Engineer: The target is dTDP-4-dehydrorhamnose 3,5-epimerase, a bacterial enzyme of rhamnose synthesis, and the binder is a nanobody.

Target sequence: MGSLISADDMPGVELIRLKSYPDSRGRFLETFRQNWFPGRPTMLQGNRSDSQANVLRGLHFHTKQSDYWYVPQGYVYVGLADLRRGSPTEGKIVGLELGKEDLGLYIPPGVAHGYYAPVAATMTYQVDFYYDNSDEFGVAWDDPELQIPWPLTGGAPILSDRDLANPRVAELDRETIPAYAELPACAF

Starting nanobody: QVQLQESGGGLVQAGGSLRLSCAGSGRFSEVYMNAWFRQAPGKEREFVSSINKDGSRIVYRDSVKGRFTIARDNAANAVYLQMNSLKPEDTAVYYCAAFTPGDDDAYWGQGTQVTVSS

Predicted structure:
């Protein structure tokens, strides 16, 4: 299974094309297999979020948790920011769409992630840790140092109270941001 | 369930000080982060400051940094916002917010009015 995102773009992030099987009733596809990600931690918890148009969720990052994302309905713009200290792509931003094509997105620890729904959309995601509030970190969606080019369709996007309280990168204690060399997933 | 009650607002001249209090009740022990937000007439509610449970992570909006100090007293189930060197631009209703694990929307108090006259 090859990734559409290279290590030069952001090491440890994988964007994979999923195989769809159409017939007269519709289509079937597998959205996740653990063996697509050999050597990566086992996914333990599955989540679903449904977003109205103009919703933005994020940015979030973890020091331990990896995420796997799939959009079964609608589409979203995904913003990724490499916060990992000492990463070869530290500070780099990646933007991509999920949902228009059958794609799966793997996000390692230390990569800040969020998405904007220009239309109503459903996100499903799997994670390799059970929910742990002590590993839930955030960065402001509109951080001027990140300059994620959200394709906003109107006025201000709709965010949760938590996401409105996220700090800018410059406001984080550098010790909170994980070091690239210390993350197991970065040895790929 | 978490209930929050703000107090300490009032009318003060520019350059003055006020201390806001936020008293928490209910399942306040589950609150991992508290924040202050404010809303001026005709404007969107905006973030002011936040503090996590053990005080190790504190954030201030740039416009209040150095003038405002947030503190949390776990024994009293209370959060405070010390506001010094107040400016007319700080005039707003100030809201206390509490966040519990797994819930991205906050519990809110009813707000306390702060008015800074020039």
């Amino acid at each position: 299974m090859g990734s559409l995102i290279s290590a030069d773009d952001m090491p440890g992030v994988e964007l994979i094309r999923l195989k769809s099987y159409p017939d007269s009733r519709g289509r079937f596809l597998e959205t996740f297999r653990q063996n697509w990600f050999p050597g990566r931690p086992t996914m333990l918890q599955g989540n679903r979020s449904d977003s109205q148009a103009n919703v933005l969720r994020g940015l979030h990052f973890h020091t331990k948790q990896s995420d796997y994302w799939y959009v079964p309905q609608g589409y979203v713009y995904v913003g990724l920011a490499d916060l990992r200290r000492g990463s070869p792509t530290e500070g780099k931003i990646v933007g991509l769409e999920l949902g228009k094509e059958d794609l799966g997105l793997y996000i390692p620890p230390g990569v800040a992630h969020g998405y904007y729904a220009p239309v109503a959309a459903t996100m499903t995601y799997q994670v390799d840790f059970y929910y742990d509030n002590s590993d839930e970190f955030g960065v402001a969606w509109d951080d001027p140092e990140l300059q994620i080019p959200w394709p906003l369709t109107g006025g201000a996007p709709i965010l949760s109270d938590r996401d409105l309280a996220n700090p800018r990168v410059a406001e984080l204690d550098r010790e909170t941001i994980p070091a690239y060399a210390e993350l197991p997933a970065c040895a790929f | 369930q978490v209930q929050l009650q703000e107090s300490g607002g009032g009318l003060v001249q520019a350059g003055g000080s006020l201390r806001l209090s936020c008293a928490g009740s209910g399942r306040f022990s589950e609150v991992y982060m508290n924040a202050w937000f404010r809303q001026a007439p005709g404007k969107e509610r905006e973030f002011v400051s936040s503090i996590n449970k053990d005080g190790s992570r504190i954030v201030y909006r740039d416009s209040v940094k150095g003038r405002f100090t947030i503190a949390r007293d776990n024994a009293a189930n209370a959060v405070y916002l010390q506001m010094n060197s107040l400016k007319p631009e700080d005039t707003a209703v100030y809201y206390c917010a509490a966040f519990t694990p797994g819930d991205d929307d906050a519990y809110w108090g009813q707000g306390t009015q702060v008015t800074v006259s020039s």

Where is the site?

Analyst: It centres on a helical stretch of the target. With each chain numbered sequentially, not by an antibody scheme, the binder's CDR3 meets the target's Asp161 and Arg162. Framework residues Phe37 and Phe47 cover the target's Leu164 and Ala165, while CDR1 reaches its Asn133 and CDR2 its Phe137 and Pro167. All structures and binding effects here are computer predictions, not laboratory measurements.

Engineer: Each step modifies the working design, the best one so far. What does F99Y do?

Analyst: Computed binding goes down sharply, so Phe99 stays. This CDR3 ring rests against the target's Asp161 and Arg162, and the tyrosine variant cannot be placed reliably. The added hydroxyl may lack room or a hydrogen-bond partner.

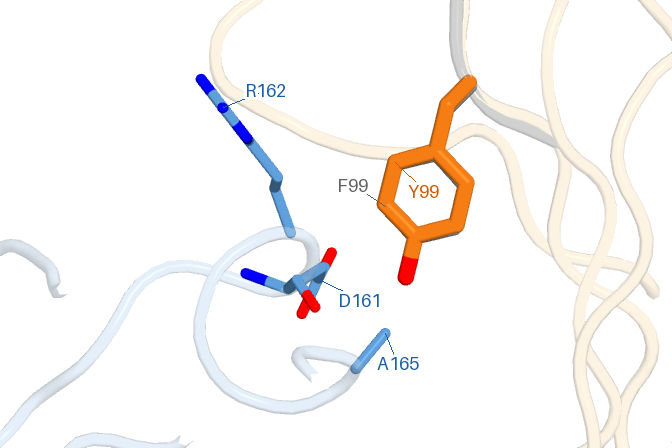
F99Y overlaid on the earlier pose near the target's Asp161, Arg162 and Ala165, with the old side chain gray, the new one orange and target residues blue. Here and below, any dashes link polar atoms that lie close in one sampled model; the text goes by what most predictions agree on, which may be fewer bonds.

Engineer: And A106I, further along CDR3?

Analyst: It ranks much worse and is dropped. Ala106 touches the target's Asp161 and hydrogen-bonds to it through the binder's backbone. Isoleucine gives no dependable pose, perhaps because its branched bulk prevents that close approach.

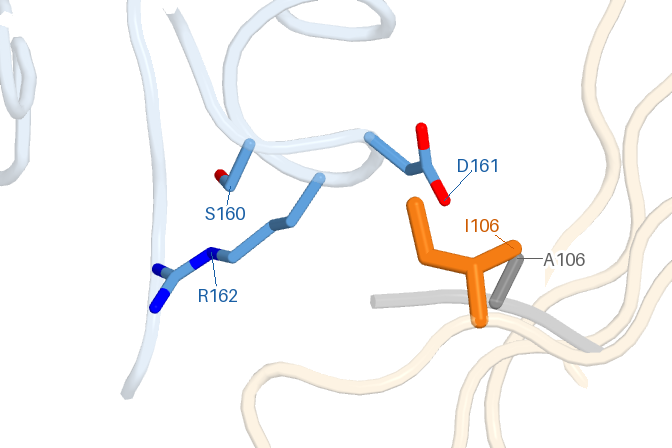
A106I overlaid on the earlier pose, with the target's Ser160, Asp161 and Arg162.

Engineer: What about R57H with D105E?

Analyst: The pair is a predicted gain and enters the working design. In CDR2, His57 keeps the arginine's contact with the target's Phe137 and adds Thr176, while the binder's Val59 picks up the target's Glu171. A compact ring may suit that spot. In CDR3, Glu105 still puts negative charge near the target's Asp161, as aspartate did. Neither replacement can be credited separately.

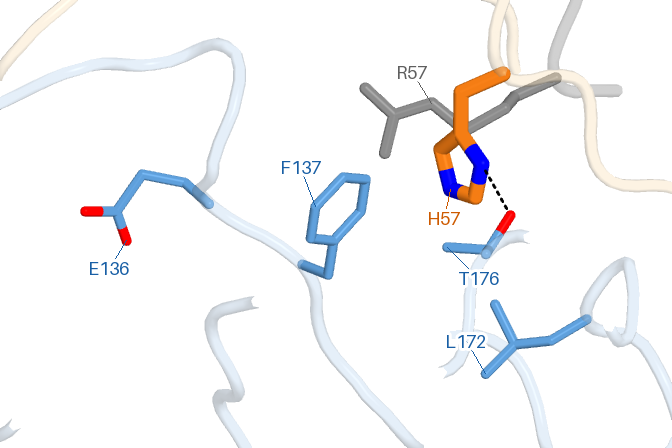
R57H among the target's Glu136, Phe137, Leu172 and Thr176.

Engineer: How does A106E fare?

Analyst: It is expected to reduce affinity greatly, so alanine remains. No trustworthy pose takes the place of alanine's snug contact with the target's Asp161. Glutamate would bring a repelling charge, but uncharged isoleucine also fares badly, so size may be the shared problem.

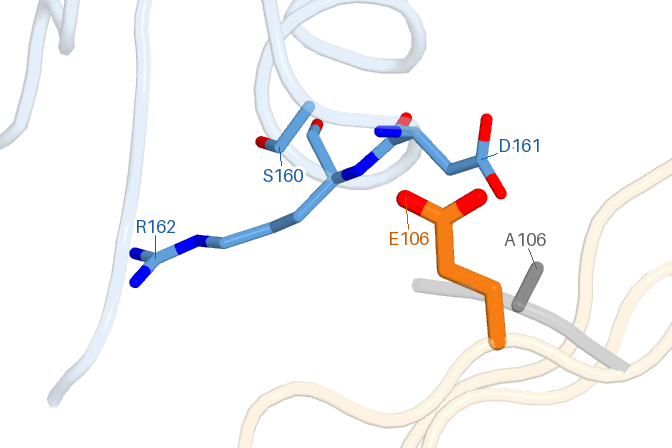
A106E overlaid on the earlier pose beside the target's Ser160, Asp161 and Arg162.

Engineer: Suppose we combine Y32W and D104F.

Analyst: That is a large predicted loss, and neither is kept. Tyr32 in CDR1 lies against the target's Asn133. Asp104 in CDR3 leans on the target's Arg162 and makes backbone-to-backbone hydrogen bonds with Asp161 and Arg162. With the bulkier rings the pose is uncertain, and either could be responsible.

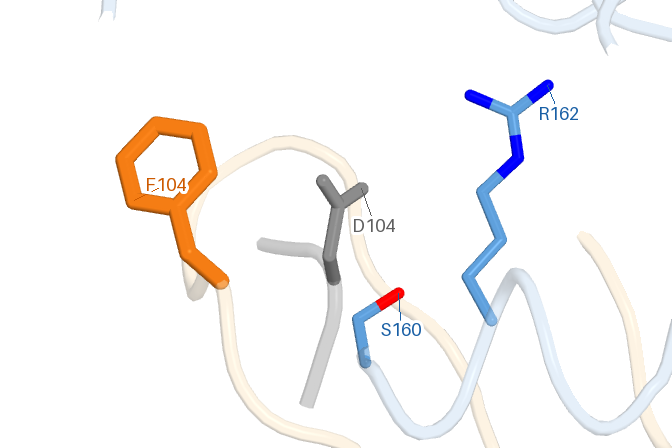
D104F overlaid on the earlier pose, with the target's Ser160 and Arg162.

Engineer: What happens with M33F and E105Q?

Analyst: Computed binding goes up, and both carry forward. Met33 in CDR1 has no steady contact, whereas Phe33 meets the target's Arg162, whose positive charge can favor an aromatic face. Gln105 only grazes the target's Ser160 and Asp161, but removes the like charge beside the latter. The binder's Asp104 also gains contact with Ser160. Either replacement, or both, could explain the gain.

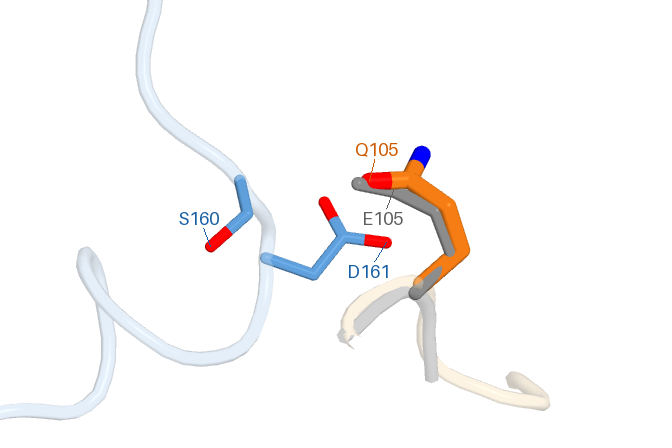
E105Q next to the target's Ser160 and Asp161.

Engineer: And Y32F together with F99Y?

Analyst: The variant ranks far worse and is set aside. Its placement is too uncertain to show what becomes of the binder's Tyr32 contact with Asn133, or its Phe99 contacts with Asp161 and Arg162. F99Y is damaging alone, so this says little about the hydroxyl of Tyr32.

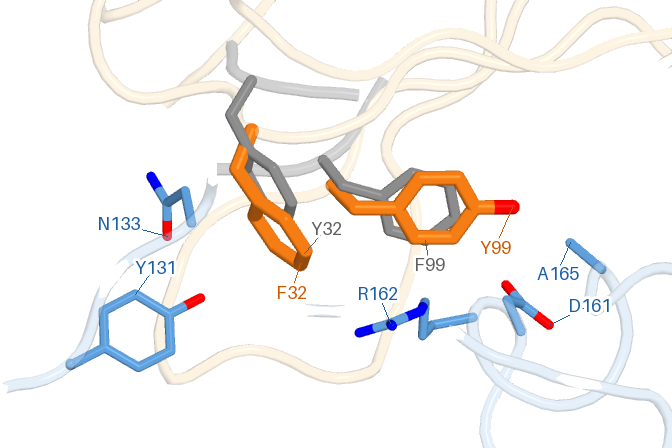
Y32F and F99Y with the target's Tyr131, Asn133, Asp161, Arg162 and Ala165.

Engineer: What do F99M and D104I give?

Analyst: A steep predicted loss, leaving the working design unchanged. The binder's Phe99 and Asp104 both engage the target's Asp161 and Arg162, and the variant finds no reliable pose. Methionine lacks the flat ring and isoleucine lacks the charge, but their effects cannot be separated.

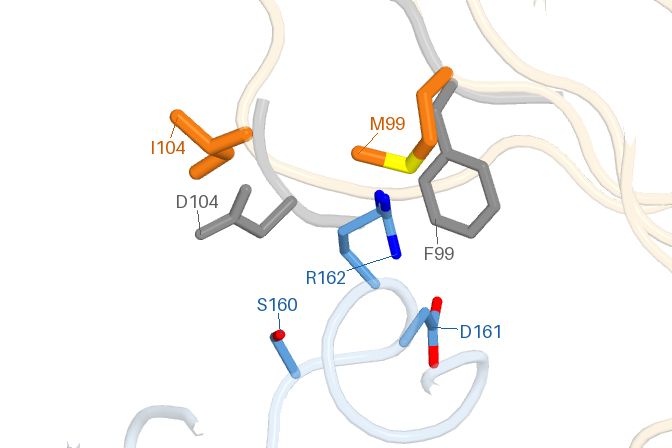
D104I and F99M overlaid on the earlier pose near the target's Ser160, Asp161 and Arg162.

Engineer: How about G102Y and D103N, both in CDR3?

Analyst: They are expected to enhance affinity and join the working design. Gly102 merely brushes the target's Tyr131, whereas Tyr102 lies against it and hydrogen-bonds to the target's Gln45. Position 103 has no steady contact before or after, and the binder's Val59 loses the target's Glu171. The new aromatic contact is a plausible cause, though this step does not isolate it.

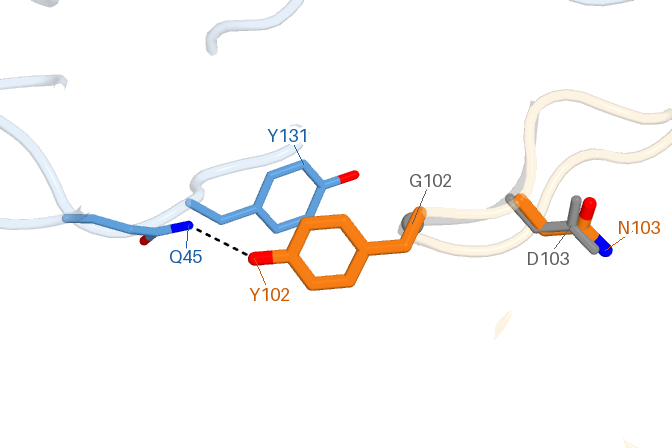
G102Y and D103N with the target's Gln45 and Tyr131.

Engineer: What does D104N do alone?

Analyst: Computed binding falls a long way, so Asp104 stays. Asparagine is similar in size and could in principle make the same backbone bonds to the target's Asp161 and Arg162, yet the pose becomes unreliable. I infer that the negative charge matters, either by attracting Arg162 or by shaping the loop.

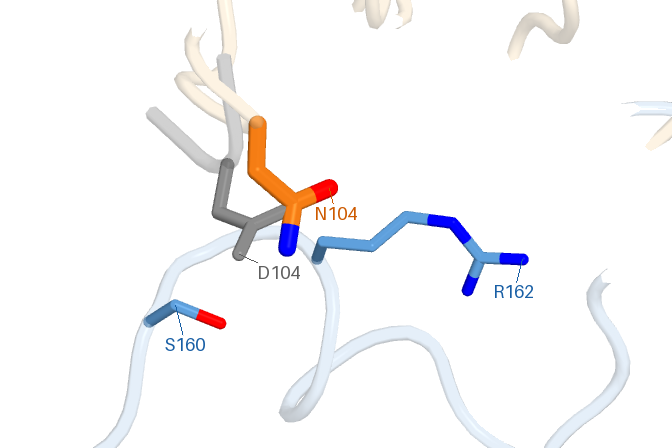
D104N overlaid on the earlier pose beside the target's Ser160 and Arg162.

Engineer: And Y32A with P101A?

Analyst: This ranks much worse and is discarded. In the working design, Tyr32 touches the target's Asn133 and hydrogen-bonds to Arg162, while Ala32 only skims Tyr131 and Asn133. Ala101 in CDR3 keeps proline's contact with the target's Tyr131.

Elsewhere, the binder's Phe33 moves from Arg162 to Glu136, its Phe37 loses Leu164 and its Phe47 loses Ala165. Its Asp104 gains a salt bridge with Arg162 but nears the target's like-charged Asp163. The binder seems to shift as a whole, and either replacement could cause that.

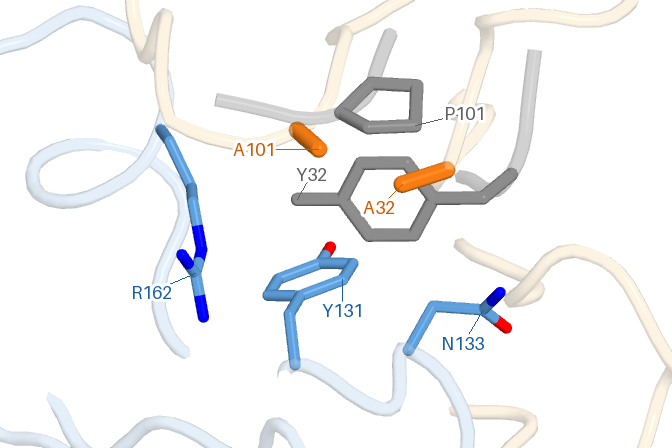
Y32A and P101A with the target's Tyr131, Asn133 and Arg162.

Engineer: Where do F99L and D104S leave us?

Analyst: With a large predicted loss, so neither is adopted. The original contacts with the target's Asp161 and Arg162 give way to an uncertain placement. Leucine is hydrophobic but not aromatic, and serine is polar but uncharged. Losing the charge at 104 might suffice, so leucine's own effect is unknown.

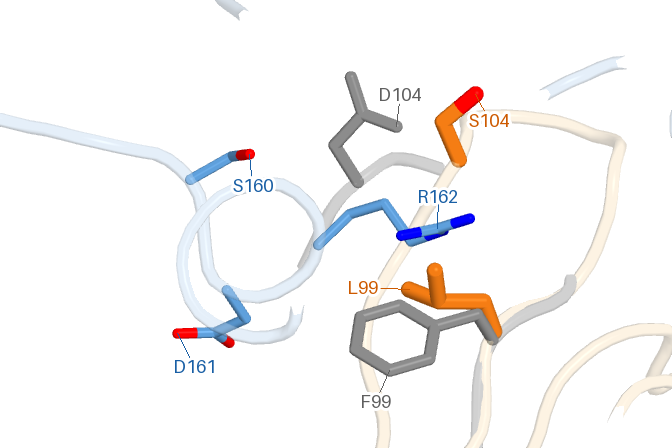
D104S and F99L overlaid on the earlier pose, with the target's Ser160, Asp161 and Arg162.

Engineer: What about T100V?

Analyst: Computed binding is essentially unchanged, and Thr100 is retained. Neither side chain steadily touches the target from this CDR3 position. The binder's Val59 regains the target's Glu171, while its Tyr102 loses the hydrogen bond to Gln45. Those changes may cancel, or both may be minor.

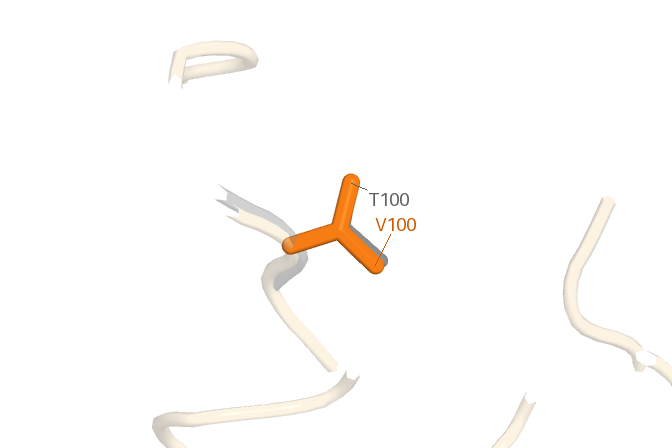
T100V, with no target residue close enough to be drawn.

Engineer: And P101A paired with Y102G?

Analyst: Affinity is expected to drop markedly, and the pair is rejected. The binder's Pro101 and Tyr102 both rest on the target's Tyr131, with Tyr102 also bonding to Gln45. The variant has no dependable pose, possibly because it loses both contact surface and loop stiffness.

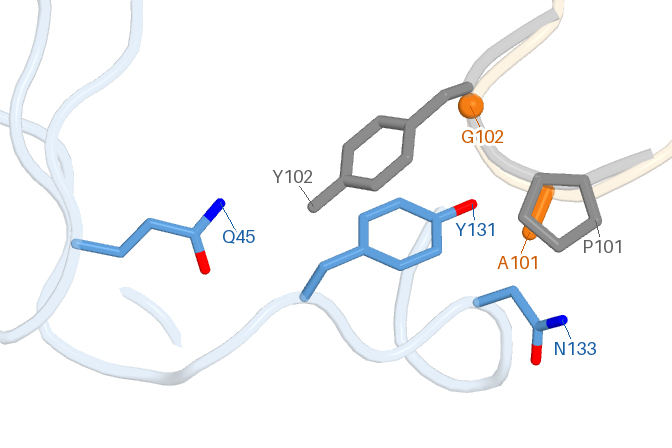
P101A and Y102G near the target's Gln45, Tyr131 and Asn133.

Engineer: How do F33Y and F99N compare?

Analyst: They rank far worse, so both phenylalanines stay. The binder's Phe33 and Phe99 each contact the target's Arg162, and Phe99 also meets Asp161. The more polar pair cannot be placed with confidence. That fits a preference for nonpolar rings here, without showing which replacement costs more.

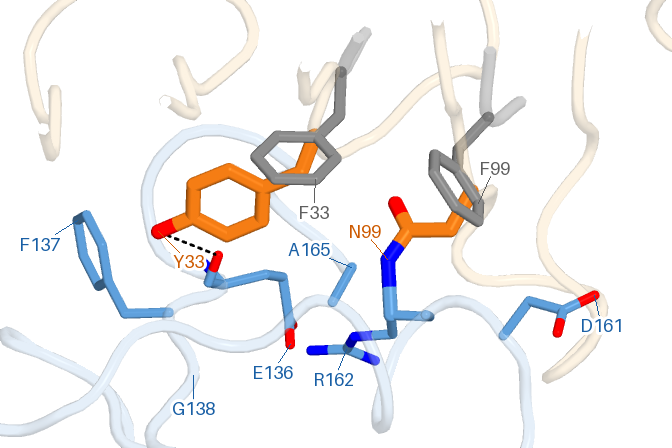
F33Y and F99N with the target's Glu136, Phe137, Gly138, Asp161, Arg162 and Ala165.

Engineer: What does Y102G do by itself?

Analyst: Computed binding goes down heavily, and Tyr102 is kept. Glycine loses the bond to the target's Gln45 and has only a glancing contact with Tyr131. A new hydrogen bond from the binder's His57 to Thr176, and its Val59 touching Glu171, do not compensate. This supports tyrosine as the source of the gain when it arrived with D103N. Since T100V loses the Gln45 bond without penalty, the ring probably matters more than the hydroxyl.

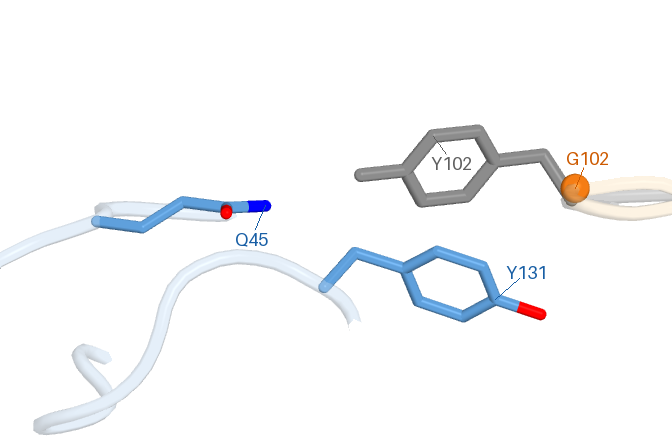
Y102G beside the target's Gln45 and Tyr131.

Engineer: And P101D?

Analyst: It brings a predicted gain and becomes part of the working design. Asp101 keeps proline's contact with the target's Tyr131 and adds hydrogen bonds to Tyr131 and Asn133. The binder's Gln105 also gains a hydrogen bond to the backbone of the target's Asp161. A short carboxylate appears to suit these polar neighbors, accepting bonds that proline's side chain cannot.

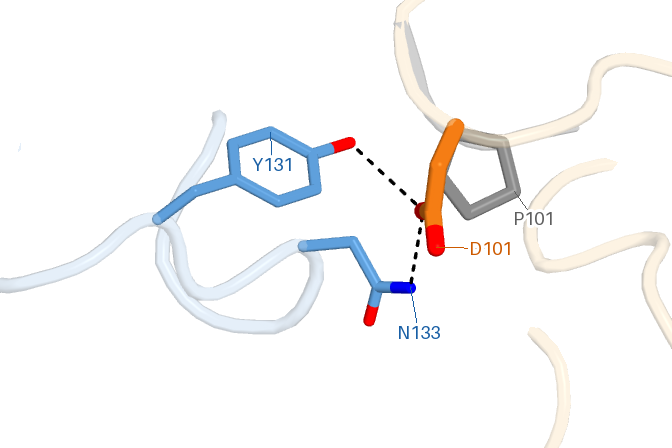
P101D with the target's Tyr131 and Asn133.

Engineer: What comes of F33Y with A106G?

Analyst: The combination ranks much worse and is not carried forward. Tyr33 keeps the contact with the target's Arg162 and adds a hydrogen bond to the backbone of Ala165. Gly106, however, loses alanine's contact and backbone bond with the target's Asp161. The binder's Tyr102 and Gln105 lose their hydrogen bonds too.

The binder's framework Arg45 gains a salt bridge to Asp161, and its Arg61 no longer sits near the target's like-charged Arg168, but these do not make up the difference. Glycine may loosen CDR3, although a cost from Tyr33 cannot be excluded.

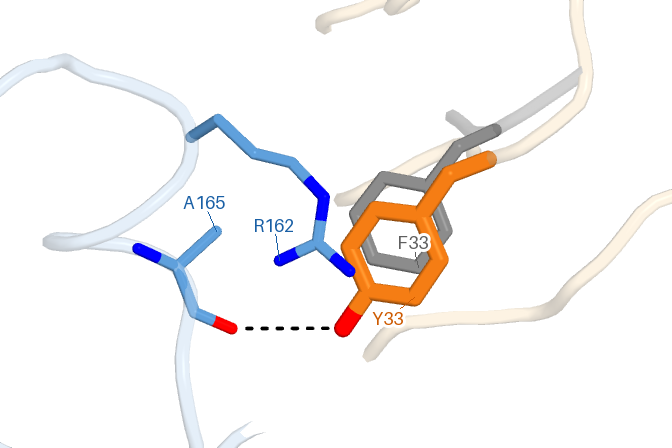
F33Y near the target's Arg162 and Ala165.

Engineer: Which design is best overall?

Analyst: The one carrying M33F, R57H, P101D, G102Y, D103N and D105Q, the last reached by way of glutamate. It ranks far better than the start, and its predicted interface is confident.

Final nanobody: QVQLQESGGGLVQAGGSLRLSCAGSGRFSEVYFNAWFRQAPGKEREFVSSINKDGSHIVYRDSVKGRFTIARDNAANAVYLQMNSLKPEDTAVYYCAAFTDYNDQAYWGQGTQVTVSS

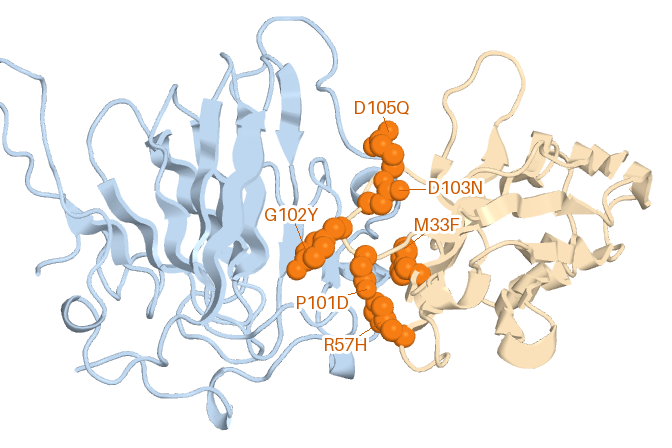
The whole final complex, with the target pale blue, the binder pale orange and side chains that differ from the start as orange spheres.

Engineer: So what does this target want from a binder?

Analyst: The predictions favor a close fit around the target's Asp161 and Arg162, with phenylalanine at binder position 99, aspartate at 104, alanine at 106, and framework Trp108 hydrogen-bonding to Asp161. At the target's Tyr131 and Asn133, they favor a hydrogen-bonding aspartate at 101 and a tyrosine ring at 102.

The binder's Phe33, His57 and neutral Gln105 also belong to the favored design, though each arrives with another replacement. Its Tyr32 meets Asn133, and its Phe37 and Phe47 cover the target's helix, but their individual worth is untested.

The predictions argue against adding a hydroxyl at 99, removing the ring at 102, neutralizing 104 or enlarging 106. Glycine at 106 is also suspect. Extra hydrogen bonds or salt bridges do not rescue the variants that give up these core contacts.